The target was a DUF1876 domain-containing protein from Pseudonocardiaceae.

Target sequence: MRLHIDDTAGTVLATATLTDENDESLSASGQFRPADTTTSGSRYELAAARALQRLSDALIIAADRSA

Starting antibody Fv, numbered sequentially along each chain: VH: QVQLQQPGAELVKPGASVKLSCKASGYTFTDYRMNWVKQRPGQGLEWIGNINPRSGNTNYNERFKSKATLTVDTSSSTAYMQLSSLTSDDSAVYYCARQARLKDALDYWGQGTLVTVSA VL: EIVMTQAAPSVPVTPGESVSISCRSSKSLGEFPETTLFYWFLQRPGQSPQLLIYRVSSRFSGVPDRFSGSGSGTAFTLRISRVEAEDVGVYYCLQNLQRQLTFGAGTKLELK

Folding the sequences together gives this model.
Amino acid sequence: MRLHIDDTAGTVLATATLTDENDESLSASGQFRPADTTTSGSRYELAAARALQRLSDALIIAADRSA
Amino acid sequence: QVQLQQPGAELVKPGASVKLSCKASGYTFTDYRMNWVKQRPGQGLEWIGNINPRSGNTNYNERFKSKATLTVDTSSSTAYMQLSSLTSDDSAVYYCARQARLKDALDYWGQGTLVTVSA
Amino acid sequence: EIVMTQAAPSVPVTPGESVSISCRSSKSLGEFPETTLFYWFLQRPGQSPQLLIYRVSSRFSGVPDRFSGSGSGTAFTLRISRVEAEDVGVYYCLQNLQRQLTFGAGTKLELK
Repeated sequence: MRLHIDDTAGTVLATATLTDENDESLSASGQFRPADTTTSGSRYELAAARALQRLSDALIIAADRSA
Repeated sequence: QVQLQQPGAELVKPGASVKLSCKASGYTFTDYRMNWVKQRPGQGLEWIGNINPRSGNTNYNERFKSKATLTVDTSSSTAYMQLSSLTSDDSAVYYCARQARLKDALDYWGQGTLVTVSA
Repeated sequence: EIVMTQAAPSVPVTPGESVSISCRSSKSLGEFPETTLFYWFLQRPGQSPQLLIYRVSSRFSGVPDRFSGSGSGTAFTLRISRVEAEDVGVYYCLQNLQRQLTFGAGTKLELK
């Protein structure tokens, strides 16, 4: 699994990618924008957490459908 | 290079049955559901059903449950669809399409088999 | 059964124009692209359908970036910027919710 983080003009975009043994991949993204001003957490941590949560949700659907 | 190989055409008589084949190569056949799709001339796409080659479990479109039967032969990496009690309404191109494990998309398609039902 | 409606049966275009193709579902397919099983396909004349967009907005391998997908809930859009002659054909939407797949009726992209 790979996590890529890009920070441009205060917008943090995290992209999480899982690649399986067949070279198939699934990606999900999470974002922190300047308008997210009410949180005390790290901007990078919030973007990454959102990406990982969405990837997890997508993988649960994929696992259910493969059965 | 994933490939799904289908015969180009089948000419069949009304009331008969036909068994269409879809031979897979370039990937692990038992790891991916196989889907079947109908397209009448000049018309859109209709999903018929899919099969899990490992378990044999199927999902069918209700409109096709009495028409189509999906099977596999894992030793030859081949999926089959049998169409029964053929009528002119069954004249169409029939595609097989692989279902991606992670994306759930129909990512690779066969070239289709043209079935012509003619007296 | 979830009905997928493509209201426009055809859309004429001039090469170089941008165009949007719409698809609506009879039931919400979800709010986040990553968990929304919604797809776009192109069928060029005489060819098998080919996957363009998976899970609302992700381009399949080899698909040019002039193709983009968007939407959520019941309304989805495929946008094609700078249309080329090779983009002509019929565009189908597809949903895969509840293990029952349904296609839209298709939207034919034609050159003027």

All structures and effects on binding described here were predicted by computation, and none was measured in an assay.

The first design changed light-chain glutamine 98 to glutamate in CDR-L3, where the glutamine only grazed target Arg65. Computed binding was essentially unchanged. The glutamate remained just as peripheral, apparently too loosely engaged to profit from the opposite charge, and the starting sequence remained the working design.

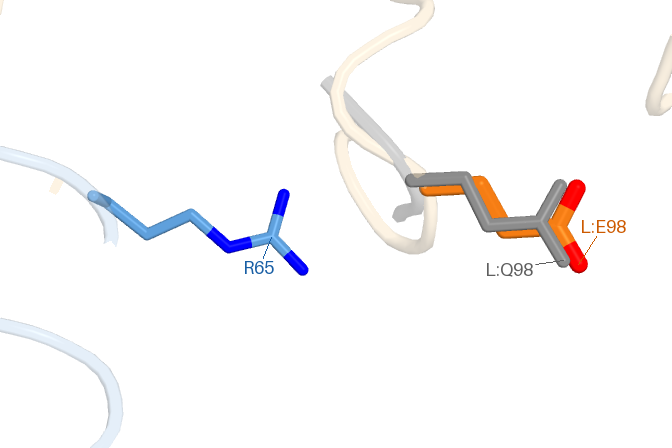
Light-chain glutamine 98 to glutamate near target Arg65, with the old side chain in gray, the new one in orange and the target in blue. Dashes in these pictures mark polar contacts in a single prediction; the text follows the consensus of the predictions, so the two can differ.

Heavy-chain leucine 102, in CDR-H3, was mutated to arginine. The leucine had rested against Asp20, Glu24, Ser25 and Leu26 on the target's strands. Computed binding went down, and the complex could not be modelled reliably. Despite the acidic residues nearby, a long, charged side chain was probably a poor substitute for leucine's nonpolar packing.

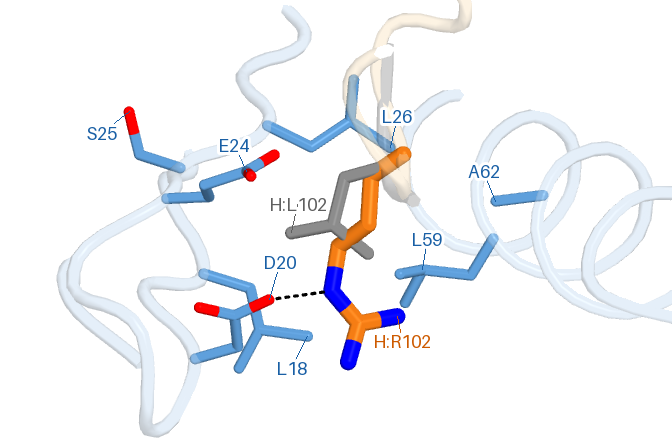
Heavy-chain leucine 102 to arginine, with target Asp20, Glu24, Ser25 and Leu26.

The next design changed the same heavy-chain leucine 102 to isoleucine, varying the shape of the side chain that met those strands. This lowered computed binding and left the binder's placement uncertain. Isoleucine is equally large and similarly hydrophobic but branches closer to the backbone, suggesting that shape mattered as well as nonpolar character.

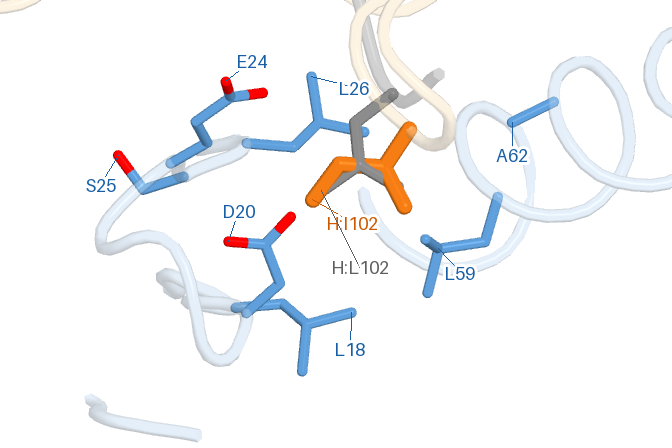
Heavy-chain leucine 102 to isoleucine, with target Asp20, Glu24, Ser25 and Leu26.

Heavy-chain arginine 33 to methionine was then combined with heavy-chain leucine 102 to asparagine. Arg33, in CDR-H1, had hydrogen-bonded to the backbone of target Arg65 and Ala67, while Leu102 supplied the strand contacts. Computed binding fell, and no dependable structure emerged. Methionine cannot reproduce arginine's hydrogen bonds and asparagine is polar, so either mutation could have been responsible.

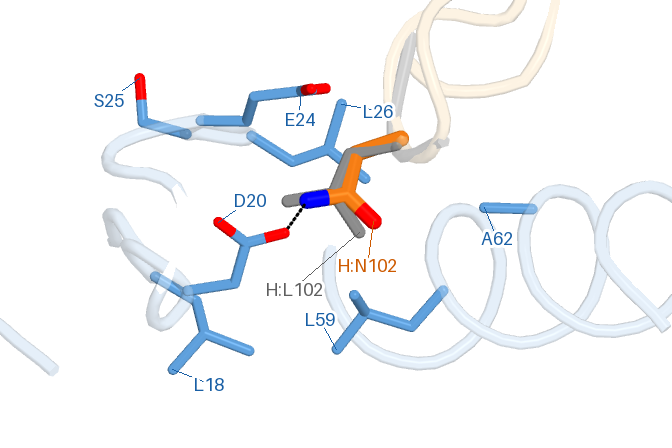
Heavy-chain leucine 102 to asparagine, with target Asp20, Glu24, Ser25 and Leu26.

Another design paired heavy-chain lysine 103 to leucine with light-chain threonine 35 to phenylalanine. The lysine, in CDR-H3, had hydrogen-bonded to the backbone of target Ser25, and the threonine, in CDR-L1, lay against Asp57 and Ile61 on the target helix. Computed binding went down, with the binding geometry unresolved. Loss of a hydrogen-bond donor and crowding by the aromatic ring were both plausible causes.

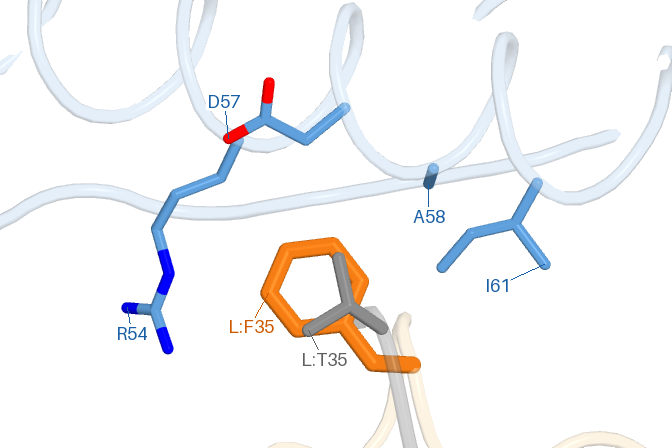
Light-chain threonine 35 to phenylalanine, with target Arg54, Asp57, Ala58 and Ile61.

Light-chain leucine 97, which brushed target Arg65 from CDR-L3, was shortened to alanine. Computed binding held about level. The alanine made similarly marginal contact, and although light-chain Arg99 no longer packed against target Asp64, the leucine side chain appeared to contribute little. The mutation was not retained.

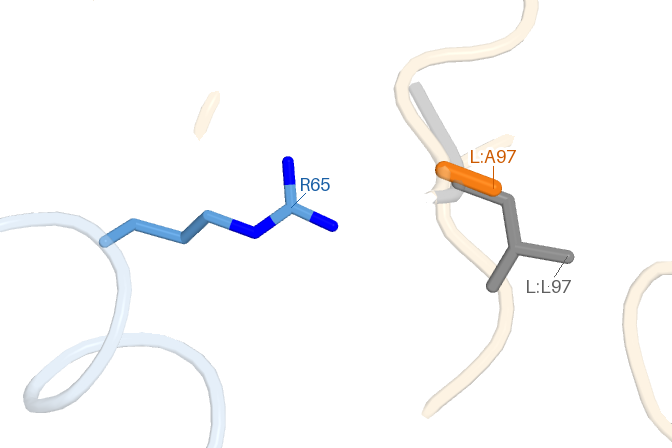
Light-chain leucine 97 to alanine, near target Arg65.

In CDR-L1, light-chain glutamate 34 was changed to arginine. The glutamate had touched target Ala28 and Arg54 and hydrogen-bonded to the backbone of Ser29. Computed binding dropped sharply. The prediction gave no trustworthy contacts, but a larger, positive side chain beside target Arg54 would be expected to cause repulsion or crowding. The working design was still the starting sequence.

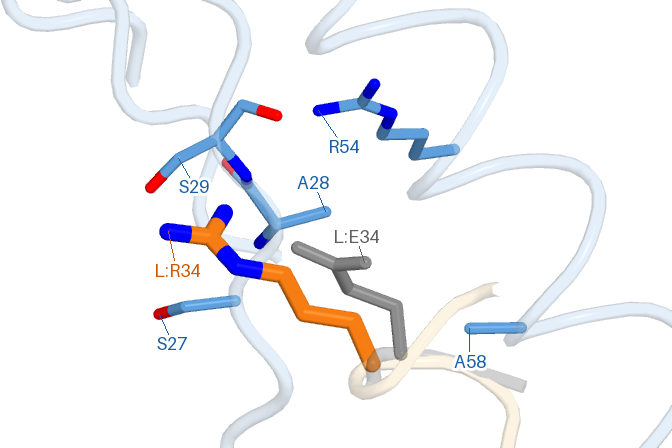
Light-chain glutamate 34 to arginine, overlaid on the earlier design's pose, with target Ala28, Ser29 and Arg54.

Heavy-chain lysine 103 to arginine was tested together with light-chain glutamine 98 to glutamate. The lysine had bonded to the backbone of target Ser25, whereas the glutamine scarcely reached target Arg65. Computed binding went up, and this became the working design. Arg103 kept the backbone bond, added a hydrogen bond to the Ser25 side chain and lay against target Glu24. The main chain at heavy-chain positions 102 and 103 also bonded to Glu24, while heavy-chain Tyr32 lost contact with it. Because Glu98 stayed peripheral and had been neutral alone, the gain probably came from arginine's greater hydrogen-bonding capacity.

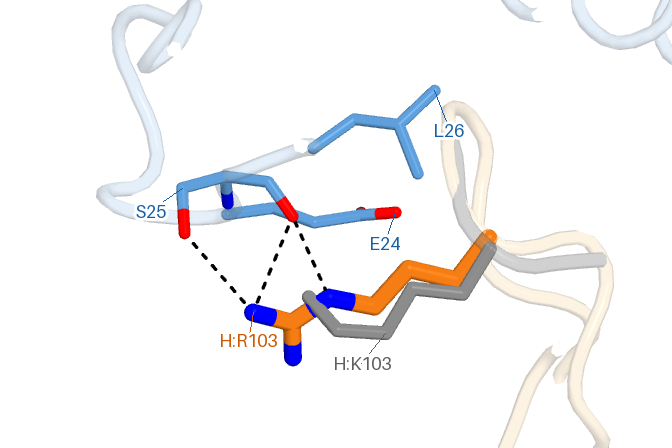
Heavy-chain lysine 103 to arginine, with target Glu24, Ser25 and Leu26.

On that background, heavy-chain alanine 100 was mutated to serine. This CDR-H3 alanine had made only slight contact with target Glu24. Computed binding rose, and the serine joined the working design. It hydrogen-bonded to Glu24, suggesting that a small hydroxyl could satisfy the acidic group without crowding it. Heavy-chain Arg101 also gained a backbone hydrogen bond with target Ser66, and heavy-chain Asp107 no longer sat close to the like charge of Glu24.

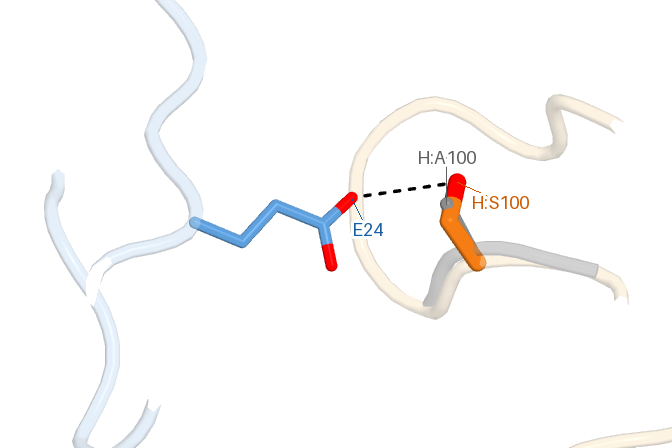
Heavy-chain alanine 100 to serine, beside target Glu24.

Light-chain arginine 99, in CDR-L3, was changed to aspartate. The arginine had formed a salt bridge and a backbone hydrogen bond with target Asp64, while lying against the similarly charged Arg65. The charge reversal sent computed binding down. Asp99 formed a salt bridge with Arg65, but the Asp64 interactions disappeared, as did backbone bonds from heavy-chain Arg101 and light-chain Leu97 to the end of the helix. The new ion pair apparently did not repay those losses.

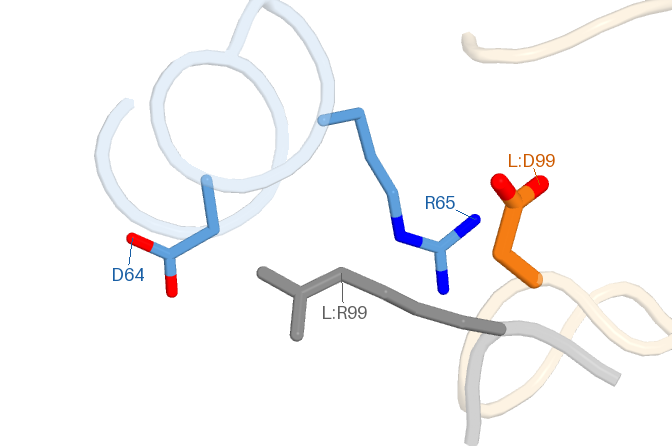
Light-chain arginine 99 to aspartate, with target Asp64 and Arg65.

The following design replaced light-chain arginine 55 with serine in CDR-L2, where the arginine had leaned on target Leu26. Computed binding went down steeply. Serine hardly reached Leu26, and the same backbone bonds to the helix end were lost, although heavy-chain Asp104 gained a salt bridge with target Arg65. The arginine's length probably served to cover the nonpolar leucine.

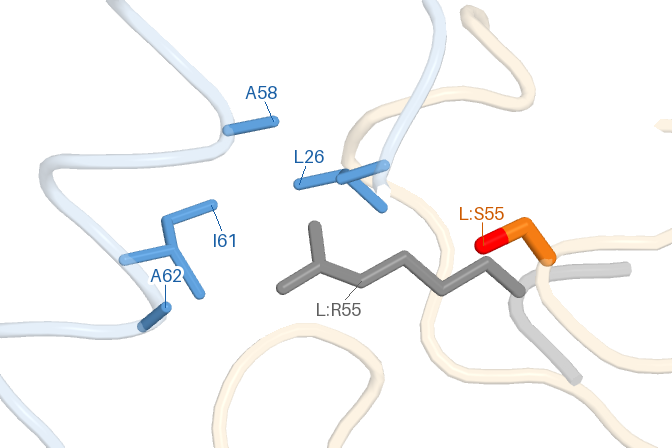
Light-chain arginine 55 to serine, with target Leu26, Ala58, Ile61 and Ala62.

Light-chain leucine 37, a CDR-L1 residue seated against Ile61 and Arg65 of the target helix, was mutated to alanine. A large fall in computed binding followed. Alanine made no stable contact with the target, and light-chain Arg55 lost its hold on target Leu26. Removing most of the side chain probably left a gap in the hydrophobic packing.

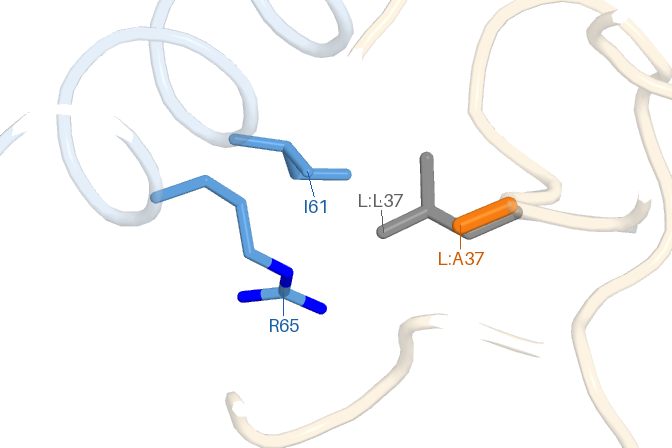
Light-chain leucine 37 to alanine, with target Ile61 and Arg65.

Heavy-chain aspartate 104, which lay against target Arg65 from CDR-H3, was changed to asparagine. Computed binding went up, and the mutation was carried into the working design. Asn104 kept the Arg65 contact and hydrogen-bonded to the backbone of target Ala62. Heavy-chain Gln99 gained a bond to the Arg65 backbone as heavy-chain Arg33 lost one, and light-chain Arg99 lost its bond to the Asp64 backbone. The likely advantage was that an amide can donate a hydrogen bond to a backbone carbonyl, which a charged aspartate cannot.

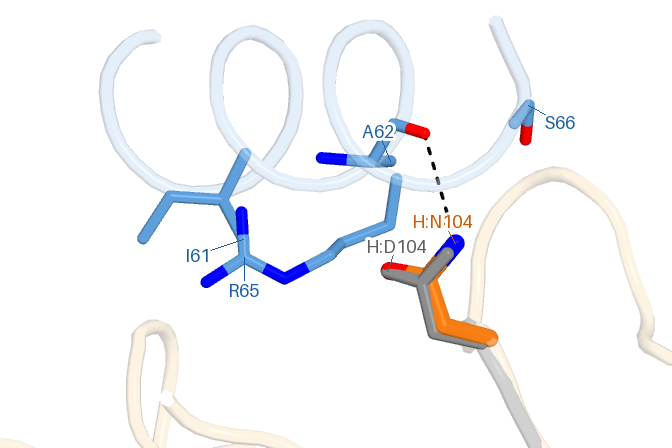
Heavy-chain aspartate 104 to asparagine, with target Ile61, Ala62, Arg65 and Ser66.

Heavy-chain leucine 102 to aspartate was next combined with heavy-chain arginine 103 to serine. Together these residues had covered target Asp20 and Glu24 through Leu26, hydrogen-bonding to Glu24 and Ser25. Computed binding declined heavily, and the binder could not be placed with confidence. Aspartate brought negative charge to an acidic patch and serine lacked arginine's reach, but their effects could not be separated.

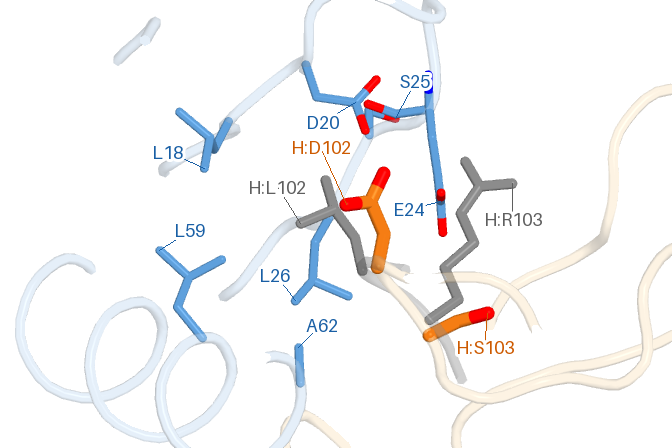
Heavy-chain leucine 102 to aspartate and arginine 103 to serine, overlaid on the earlier design's pose, with target Asp20, Glu24, Ser25 and Leu26.

A further design changed heavy-chain leucine 102 to proline and light-chain arginine 55 to lysine. Both original residues had touched target Leu26, and the leucine also contacted Asp20, Glu24 and Ser25. Computed binding went down markedly. Lys55 still reached Leu26, but Pro102 touched only Glu24 and Leu26 and lost the backbone bond to Glu24. The heavy-chain Ser100 bond to Glu24 and the Arg101 salt bridge to target Glu21 also disappeared. Proline, which lacks a backbone NH, may have disturbed the loop, although neither mutation was tested alone.

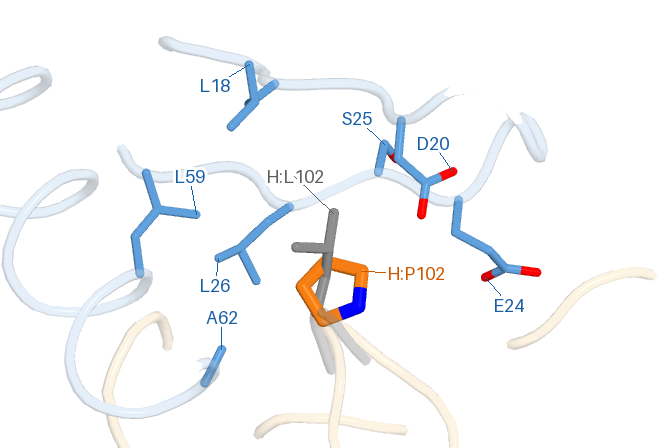
Heavy-chain leucine 102 to proline, with target Asp20, Glu24, Ser25 and Leu26.

Light-chain leucine 37, in contact with target Ile61 and Arg65, was then mutated to arginine. The result was a large decrease in computed binding. Arg37 touched both residues but placed a positive charge beside Arg65, and light-chain Arg55 again lost contact with target Leu26. Together with the alanine result, this suggested that the site needed a side chain both large enough to fill it and nonpolar.

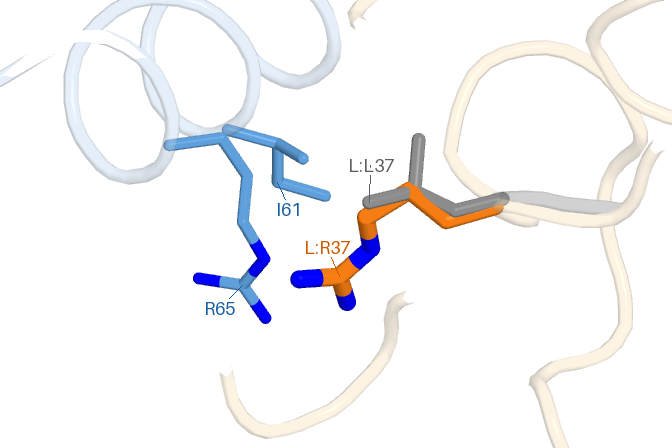
Light-chain leucine 37 to arginine, with target Ile61 and Arg65.

Heavy-chain serine 100 to asparagine was paired with light-chain leucine 37 to tyrosine. The serine had hydrogen-bonded to target Glu24, and the leucine had rested on target Ile61 and Arg65. Computed binding fell substantially. Both new residues kept those contacts, so these alone did not explain the decline. However, heavy-chain Gln99 and Asn104 lost their bonds to the helix backbone while other bonds formed, suggesting that one or both larger side chains had shifted the fit.

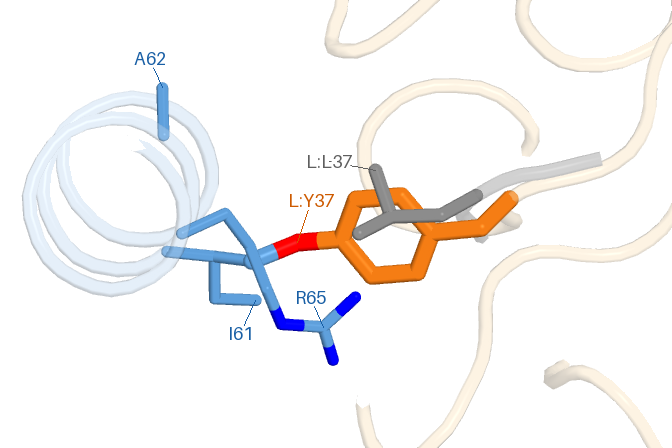
Light-chain leucine 37 to tyrosine, with target Ile61, Ala62 and Arg65.

The best design overall carried heavy-chain alanine 100 to serine, lysine 103 to arginine and aspartate 104 to asparagine, plus the apparently neutral light-chain glutamine 98 to glutamate. Its computed binding was far above that of the starting sequence, although the interface was predicted with only moderate confidence.

Final design: VH: QVQLQQPGAELVKPGASVKLSCKASGYTFTDYRMNWVKQRPGQGLEWIGNINPRSGNTNYNERFKSKATLTVDTSSSTAYMQLSSLTSDDSAVYYCARQSRLRNALDYWGQGTLVTVSA VL: EIVMTQAAPSVPVTPGESVSISCRSSKSLGEFPETTLFYWFLQRPGQSPQLLIYRVSSRFSGVPDRFSGSGSGTAFTLRISRVEAEDVGVYYCLQNLERQLTFGAGTKLELK

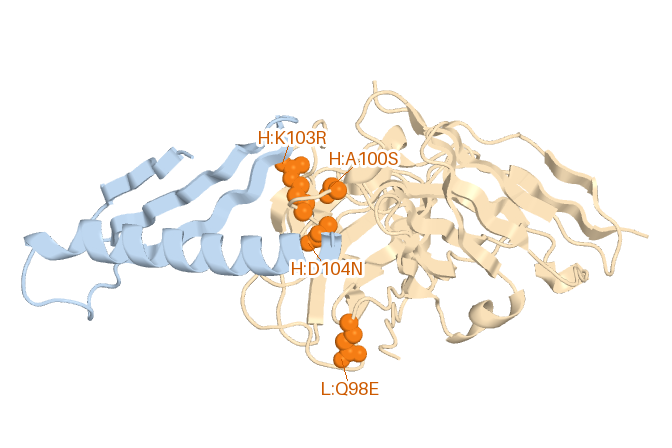
The final complex, with the target in pale blue, the binder in pale orange and the side chains that differ from the start as orange spheres.

The predictions favored a binder that combined close nonpolar packing with hydrogen bonds to the target's strands and helix end. In the heavy chain, they favored leucine at 102 against target Leu26 and its neighbors, a small hydroxyl at 100 for Glu24, arginine at 103 for Glu24 and Ser25, and a neutral amide at 104 for the Ala62 backbone. Heavy-chain Arg101 supplied a salt bridge to target Glu21 but was never varied.

In the light chain, they favored leucine at 37 against target Ile61 and Arg65, a long arginine at 55 over Leu26, glutamate over arginine at 34 near Ala28 and Arg54, and arginine at 99 for Asp64. Light-chain positions 97 and 98 tolerated the changes tried. The predictions argued against replacing heavy-chain Leu102 or light-chain Leu37, even with isoleucine at 102, and against shortening light-chain Arg55 to serine or reversing the charge at light-chain 34 or 99.